# Editing a minibinder against a bacterial dehydratase

Our target was 3-hydroxydecanoyl-[ACP] dehydratase from Burkholderiaceae, an enzyme of bacterial fatty acid synthesis. The site was an exposed strand edge flanked by helices and loops.

Here is the target: MDLDQAIKQCAETLPPIDELLPHRGTMKLLDSVISFDRLSVCVSAQVNSDAWYADDDGAMPNWIGIELMAQAIGVHVSLLTGCEGGVARPGVLLGTQQYEASVNAFAAHTRLHINAKQVLRSAAGHGAYDCAISNDAGACLAHAIVKVYQPDDFRAFMQGV

And here is the 63-residue starting binder: MIIRYTFELVIREGYVALRAYDEDGKLVVEFKIDKDDLDNGELIIIDRNGKKKVIDAENPPRI

Structure prediction before any mutation:
């Protein structure tokens, strides 16, 4: 079975999000995987008015969107790697030069969709994803091209060596 | 209206942070973790007013 066929079969039976991310408890922001293909993933998240991020109106501040995008990218990497029979090694969010949001906060109880589409991948472990956050009405609430990196030695990279 | 930020990873002596800046270069938010706590540490979130939230994270933000 070639890789494209393996990815298509993986996309037909999507695992629970808990199997795809290392995040647990309060730092797990995503609810489920909606769809997946070779270049992209769509995941969902509910804005919870009781969550640690909630402002006085129960809303999620717009800058949390970078973490939603990072977790979506992590899901995509885990799915791709898993379809190839491997285990994803840790990656790092490097940031973005232009994170755009159309709202100050994502309203309480909004169901968010996070789409992440891979637009760059190097053999050295650098990547870039075109990411968008939308609501159920399809309105785009935030967008960024997010840069990521999978170092050969994660701990050494994070230590600065 | 479009709100724009730059996000950048910062690696320093003792900590790693992700910082967001507005178009005027003013800090919007900082996500910070101590290097000794990379696996099971506290995530410190500091907003534009200097207000801190401390989250006891089992797996700090990363992909």
């Amino acid at each position: 079975m070639d890789l494209d066929q393996a990815i298509k079969q993986c996309a037909e039976t999507l695992p629970p999000i808990d199997e795809l991310l290392p995040h647990r408890g309060t730092m797990k922001l995503l609810d489920s995987v909606i769809s997946f293909d070779r270049l992209s993933v769509c995941v969902s998240a509910q804005v919870n008015s009781d969550a640690w991020y909630a402002d006085d109106d129960g809303a999620m501040p717009n800058w949390i969107g970078i973490e939603l995008m990072a977790q979506a990218i992590g899901v995509h990497v885990s799915l791709l790697t898993g379809c190839e029979g491997g285990v994803a090694r840790p990656g790092v969010l490097l940031g973005t030069q232009q994170y755009e949001a159309s709202v100050n906060a994502f309203a309480a109880h909004t169901r968010l969709h996070i789409n992440a589409k891979q637009v760059l991948r190097s053999a050295a472990g650098h990547g870039a994803y075109d990411c968008a956050i939308s609501n159920d009405a399809g309105a785009c609430l935030a967008h960024a091209i997010v840069k990521v990196y999978q170092p050969d030695d994660f701990r050494a990279f994070m230590q600065g060596v | 209206m479009i709100i724009r930020y730059t996000f950048e990873l910062v690696i320093r002596e003792g900590y790693v942070a992700l910082r967001a800046y507005d178009e005027d270069g003013k800090l919007v938010v900082e996500f910070k973790i101590d290097k000794d706590d990379l696996d099971n540490g506290e995530l410190i979130i500091i907003d534009r007013n200097g207000k801190k939230k401390v989250i006891d994270a089992e797996n700090p933000p990363r992909i």

The binder's first strand paired with the target from Leu94 to Ala101. Plausible as they may look, these structures and binding effects were all computed, never measured. As we go, edits are always to the binder, and three-letter names mean target residues unless I say otherwise.

## 1. Positions 38 and 62

We began with two loop edits, leucine 38 to phenylalanine and arginine 62 to alanine. The leucine had touched Met158, the arginine Phe154. Computed binding hardly moved, so we kept the start. Phenylalanine reached both Phe154 and Met158, perhaps compensating for alanine, which only grazed the target.

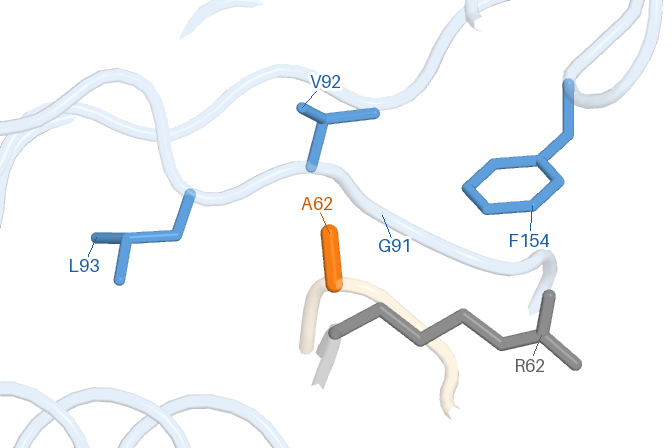
Arginine 62 to alanine near Gly91, Val92, Leu93 and Phe154, with the old side chain gray, the new orange and target residues blue. Each close-up shows one of several predicted models, with close polar atoms joined by dashes; the text goes by what most predictions agree on, which may be fewer bonds.

## 2. Positions 3 and 63

Next came isoleucine 3 to valine and isoleucine 63 to glutamine. The first had rested on Asn104, the second among Gly74, Gly91, Val92 and Val148. The pair was predicted to bind more weakly. Valine kept a backbone bond to Ala101 but lost Asn104, and glutamine found no stable contact, probably suiting that nonpolar patch poorly.

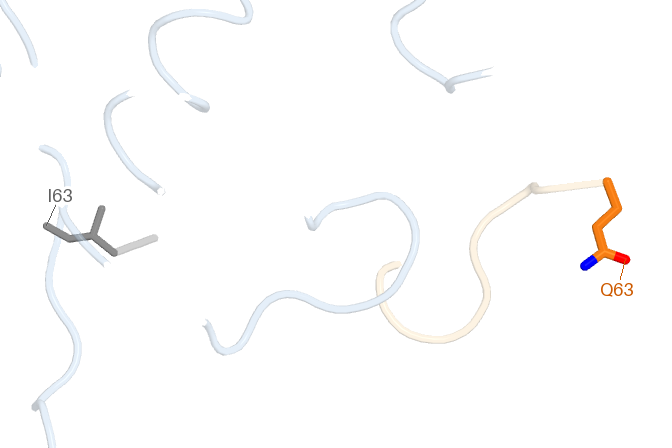
Isoleucine 63 to glutamine, with the old binder overlaid on the new pose and no target residue near enough to draw.

## 3. Positions 7 and 18

This step changed phenylalanine 7 to valine and leucine 18 to histidine. The ring had contacted Trp63, Ile66 and Tyr99, among others, and the leucine Ile66 and Leu93. Computed binding went down sharply. Valine missed both aromatic residues, while histidine bonded to the Leu93 backbone but left Ile66. Thinner hydrophobic packing was the likely cost.

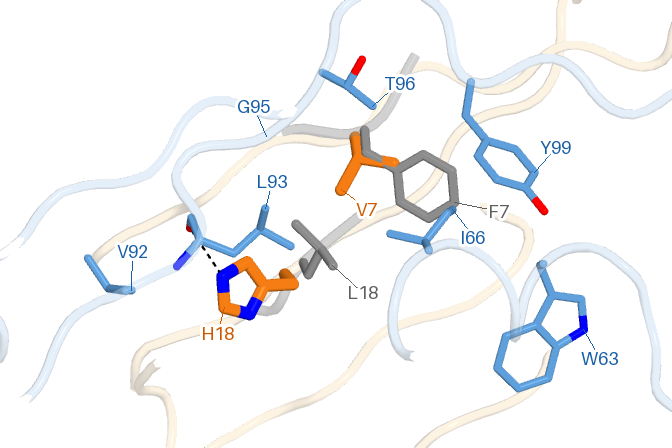
Phenylalanine 7 to valine and leucine 18 to histidine, with Trp63, Ile66, Leu93 and Tyr99.

## 4. Positions 38 and 63

Then came leucine 38 to aspartate, on Met158, and isoleucine 63 to methionine, in the patch around Val92. This was a poorer predicted binder. Aspartate held no lasting contact, and the neighboring binder Asp39 lost its salt bridge to Arg155. Methionine touched only Leu93, suggesting that being nonpolar was not enough to fit the patch.

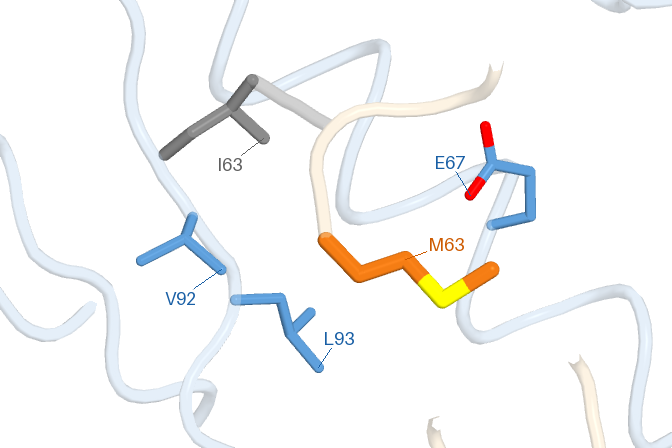
Isoleucine 63 to methionine near Glu67, Val92 and Leu93, with the old binder overlaid on the new pose.

## 5. Positions 11 and 35

Here the edits were isoleucine 11 to proline and lysine 35 to threonine, at contacts with Phe157 and Gln159 respectively. They were predicted to be very damaging. Threonine still touched Gln159 and added Met158, but proline disengaged. Lacking an amide hydrogen, it may also have disturbed the first strand.

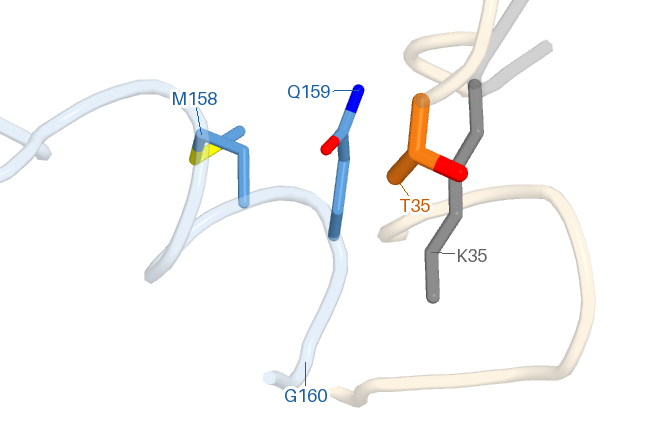
Lysine 35 to threonine beside Met158, Gln159 and Gly160.

## 6. Positions 45 and 62

Consider isoleucine 45 to valine with arginine 62 to glutamine. The isoleucine had leaned on Trp52 and Trp63, the arginine on Phe154. The edits were predicted to be tolerated, but were not kept. Valine retained both tryptophans and glutamine met Pro22 and Pro90, so the packing was probably comparable.

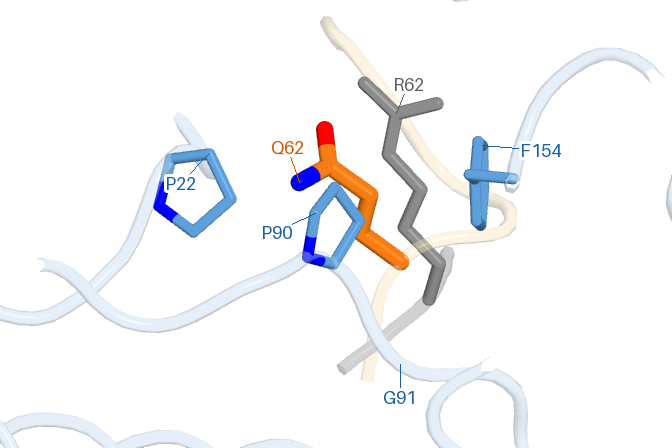
Arginine 62 to glutamine among Pro22, Pro90, Gly91 and Phe154.

## 7. Positions 59 and 63

This step paired asparagine 59 to methionine with isoleucine 63 to valine. The asparagine had bonded to the Pro22 backbone, and the isoleucine had filled the Val92 patch. Computed binding stayed about level, and the start remained the best design so far. Methionine lay against His23, while valine merely brushed the patch. The contacts did not explain why that loss cost so little.

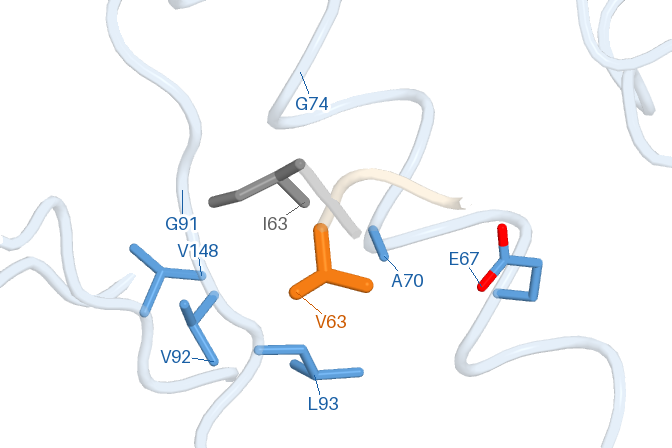
Isoleucine 63 to valine near Ala70, Gly74, Gly91, Val92 and Val148.

## 8. Positions 5 and 43

Next were tyrosine 5 to arginine and leucine 43 to lysine. The tyrosine had hydrogen-bonded to Asn62 and nestled against Trp63 and Tyr99; the leucine had touched Met27. The result was far inferior by the score. Lysine kept Met27, but arginine held only Tyr99, plausibly a poor substitute for a ring among aromatic neighbors.

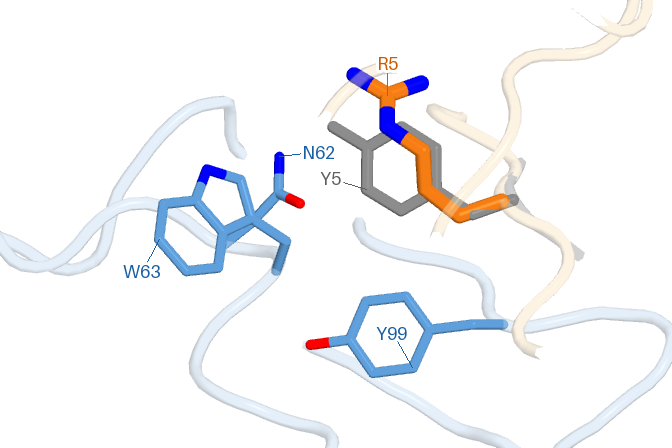
Tyrosine 5 to arginine beside Asn62, Trp63 and Tyr99.

## 9. Positions 6 and 43

Take threonine 6 to valine with leucine 43 to valine. The threonine had bonded to the Gln97 backbone, and the leucine had met Met27. Predicted binding was essentially unchanged, and neither edit was adopted. Binder Val6 touched Gln97 without the bond, and binder Val43 fell out of contact, suggesting that both lost interactions were dispensable.

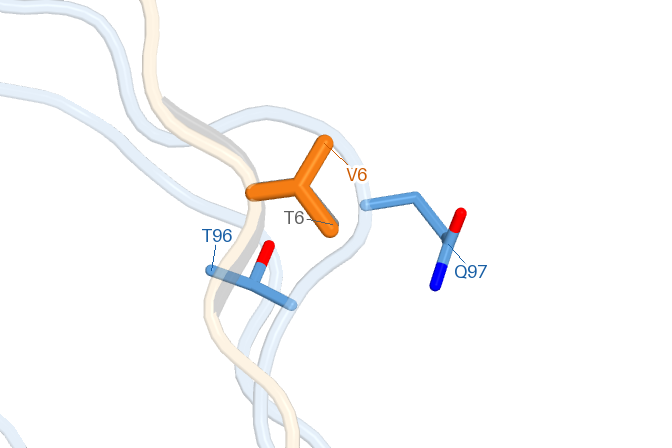
Threonine 6 to valine beside Thr96 and Gln97.

## 10. Positions 5 and 63

Then came tyrosine 5 to glutamate, beside Asn62, Trp63 and Tyr99, and isoleucine 63 to serine, in the Val92 patch. Computed binding went down steeply. The binder could not be placed reliably, leaving no contacts to interpret. Putting polar groups at two largely hydrophobic contacts may have been responsible.

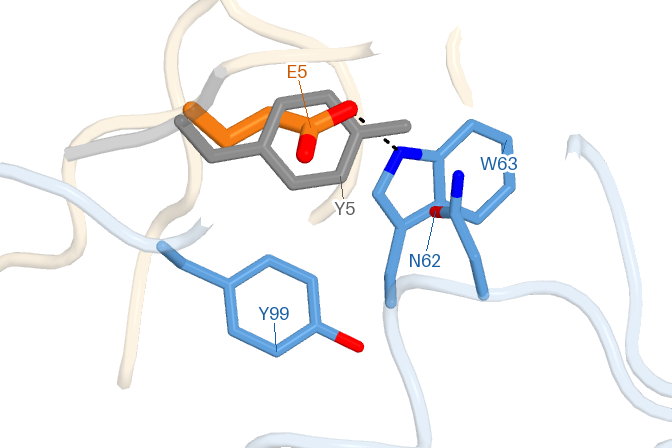
Tyrosine 5 to glutamate, with Asn62, Trp63 and Tyr99.

## 11. Positions 7 and 38

This step changed phenylalanine 7 to tyrosine, against Trp63, Ile66 and Tyr99, and leucine 38 to glutamate, against Met158. The design was predicted to bind more weakly. Tyrosine traded packing against Trp63 for a bond to its backbone, and glutamate lost Met158. Added polarity at either position could explain the result.

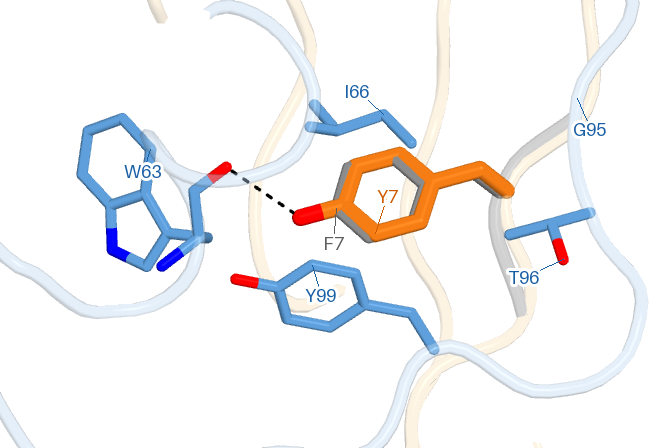
Phenylalanine 7 to tyrosine among Trp63, Ile66, Thr96 and Tyr99.

## 12. Positions 56 and 61

Next were aspartate 56 to glutamate and proline 61 to phenylalanine. The aspartate had only skimmed Thr26, the proline His23 and Glu67. This was a much better predicted binder, and it became the best design so far. The glutamate's backbone bonded to Thr26, while phenylalanine paired its backbone with Leu93 and reached Met158. Replacing proline freed an amide and added a ring, which plausibly helped, though neither edit was tested alone.

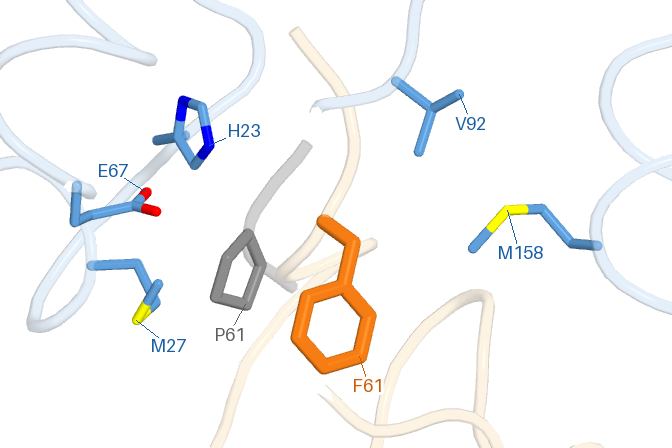
Proline 61 to phenylalanine near His23, Met27, Glu67, Val92 and Met158.

## 13. Positions 18 and 63

On that new background came leucine 18 to tryptophan and isoleucine 63 to arginine. The leucine had touched Leu93, and the isoleucine's patch now included Ala70 and Ile73. The pair was predicted to be severely damaging. Tryptophan kept Leu93, arginine scarcely reached Pro90 and Gly91, and binder Tyr5 lost Asn62. Bulk and charge may have shifted the fit.

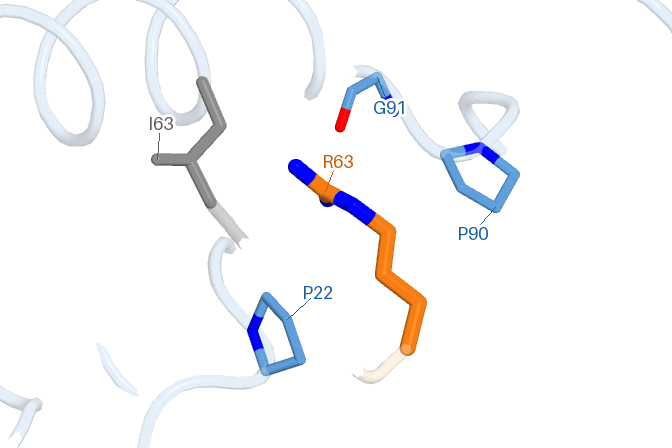
Isoleucine 63 to arginine near Pro22, Pro90 and Gly91, with the old binder overlaid on the new pose.

## 14. Positions 16 and 55

Consider valine 16 to alanine and isoleucine 55 to tryptophan, at contacts with Met158 and Trp52 respectively. Computed binding went far down. Alanine nearly lost Met158; the new tryptophan stayed on Trp52, but binder Lys53 lost its bond there. A gap, crowding or both could have been the cause.

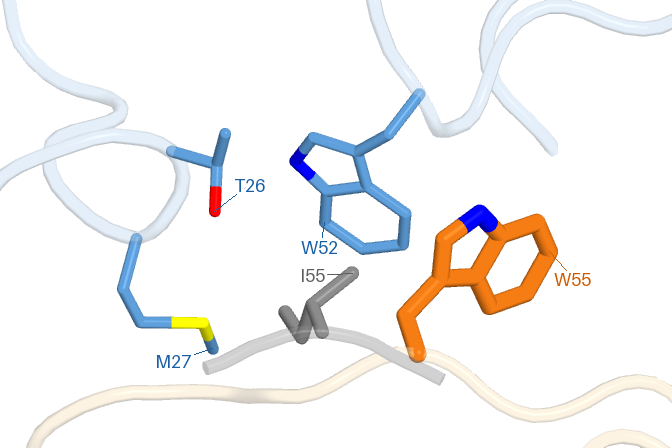
Isoleucine 55 to tryptophan beside Thr26, Met27 and Trp52.

## 15. Positions 18 and 35

Leucine 18 to tryptophan returned, alongside lysine 35 to arginine. The old residues had touched Leu93 and Gln159 respectively. This design was markedly inferior by the score. Tryptophan bonded to the Leu93 backbone and arginine to those of Met158 and Gln159, but the binder's Asn62 hydrogen bond and Arg155 salt bridge disappeared. Both designs with this tryptophan lost the Asn62 bond, hinting that it was too large.

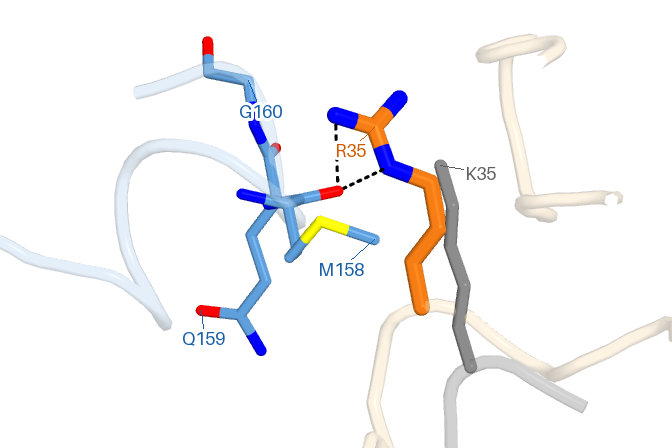
Lysine 35 to arginine beside Met158, Gln159 and Gly160.

## 16. Positions 7 and 28

Here the edits were phenylalanine 7 to threonine and valine 28 to tyrosine. Both old residues had touched Trp63, and the phenylalanine also Ile66, Thr96 and Tyr99. Computed binding went down. Tyrosine stayed on Trp63, while threonine made only hydrogen bonds to Thr96, which apparently could not replace the ring's packing.

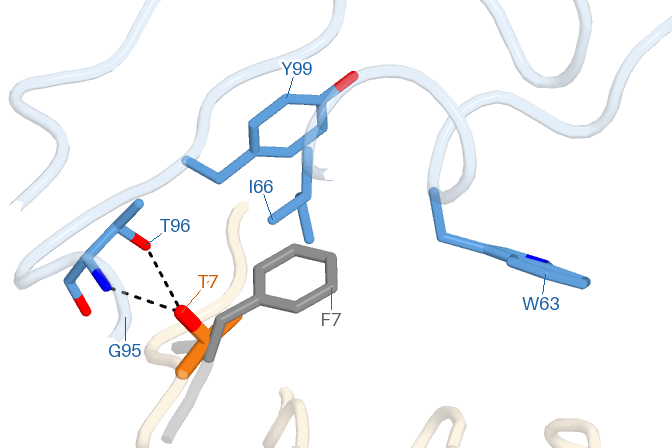
Phenylalanine 7 to threonine among Trp63, Ile66, Thr96 and Tyr99.

## 17. Positions 31 and 57

Then came phenylalanine 31 to histidine, on Trp63, and alanine 57 to leucine, on Met27. The design was predicted to bind much more weakly. Leucine added Trp52, but histidine left Trp63 and binder Tyr5 lost Asn62. Disruption around Trp63 probably outweighed any gain.

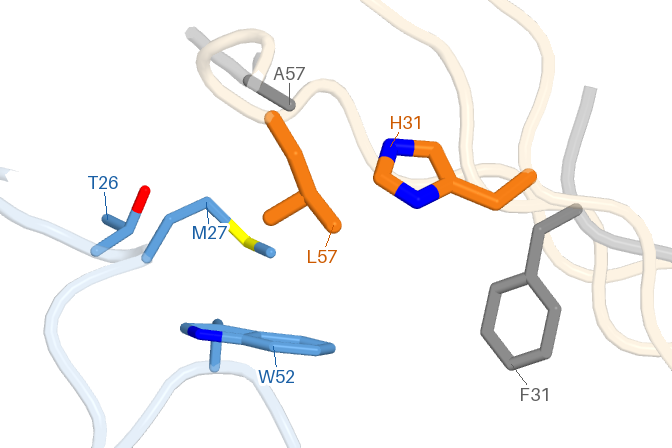
Alanine 57 to leucine and phenylalanine 31 to histidine, with Thr26, Met27 and Trp52.

## 18. Positions 6 and 59

This step combined threonine 6 to valine with asparagine 59 to alanine. The threonine had bonded to the Gln97 backbone, while the asparagine by now only grazed His23 and Phe154. The pair was predicted to be advantageous, and both edits were kept. Valine still touched Gln97, and alanine met Pro22 and bonded through its backbone to His23. Binder Phe61 gained a backbone bond to Glu67 but left Met158. The smaller residue may have let the loop settle, though its effect was not isolated.

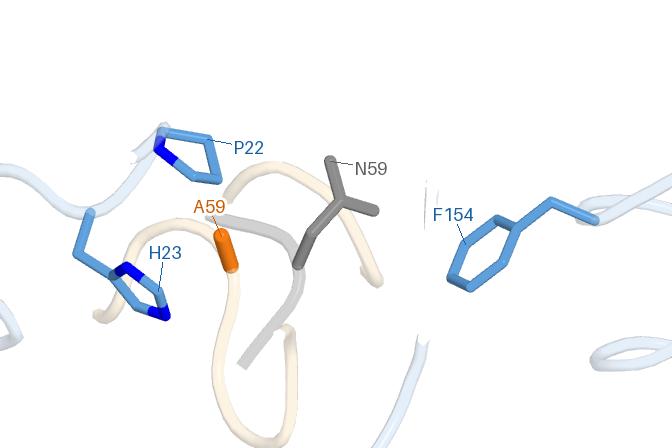
Asparagine 59 to alanine near Pro22, His23 and Phe154.

## What the predictions favored

The overall best design carried aspartate 56 to glutamate, proline 61 to phenylalanine, threonine 6 to valine and asparagine 59 to alanine. It was predicted to bind far more tightly than the start, with a confidently modelled interface.

Here is its sequence: MIIRYVFELVIREGYVALRAYDEDGKLVVEFKIDKDDLDNGELIIIDRNGKKKVIEAEAPFRI

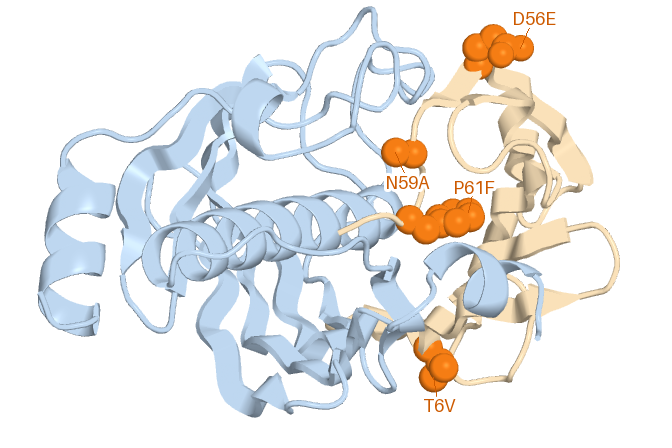
The whole final complex, with the target pale blue, the binder pale orange and side chains that differ from the start as orange spheres.

So what did this target want? Edits came in pairs, so lessons about single positions remain inferences. The predictions favored a binder strand paired along Leu94 to Ala101, with binder Tyr5, Phe7 and Phe31 gathered around target Trp63. They favored medium-sized hydrophobic residues at binder positions 11, 16, 18 and 55, leucine or phenylalanine at 38, and isoleucine or valine at 63. Both gains came with new backbone hydrogen bonds from binder positions 56 to 61, a stretch that ended up with glutamate at 56, a small residue at 59 and an aromatic one at 61.

Binder positions 6, 43, 45 and 62 allowed some variation. What the predictions disfavored was charge at 5 or 38, polar residues or methionine at 63, proline at 11, histidine at 18 or 31, tryptophan at 18 or 55, and every replacement tried for the phenylalanine at 7.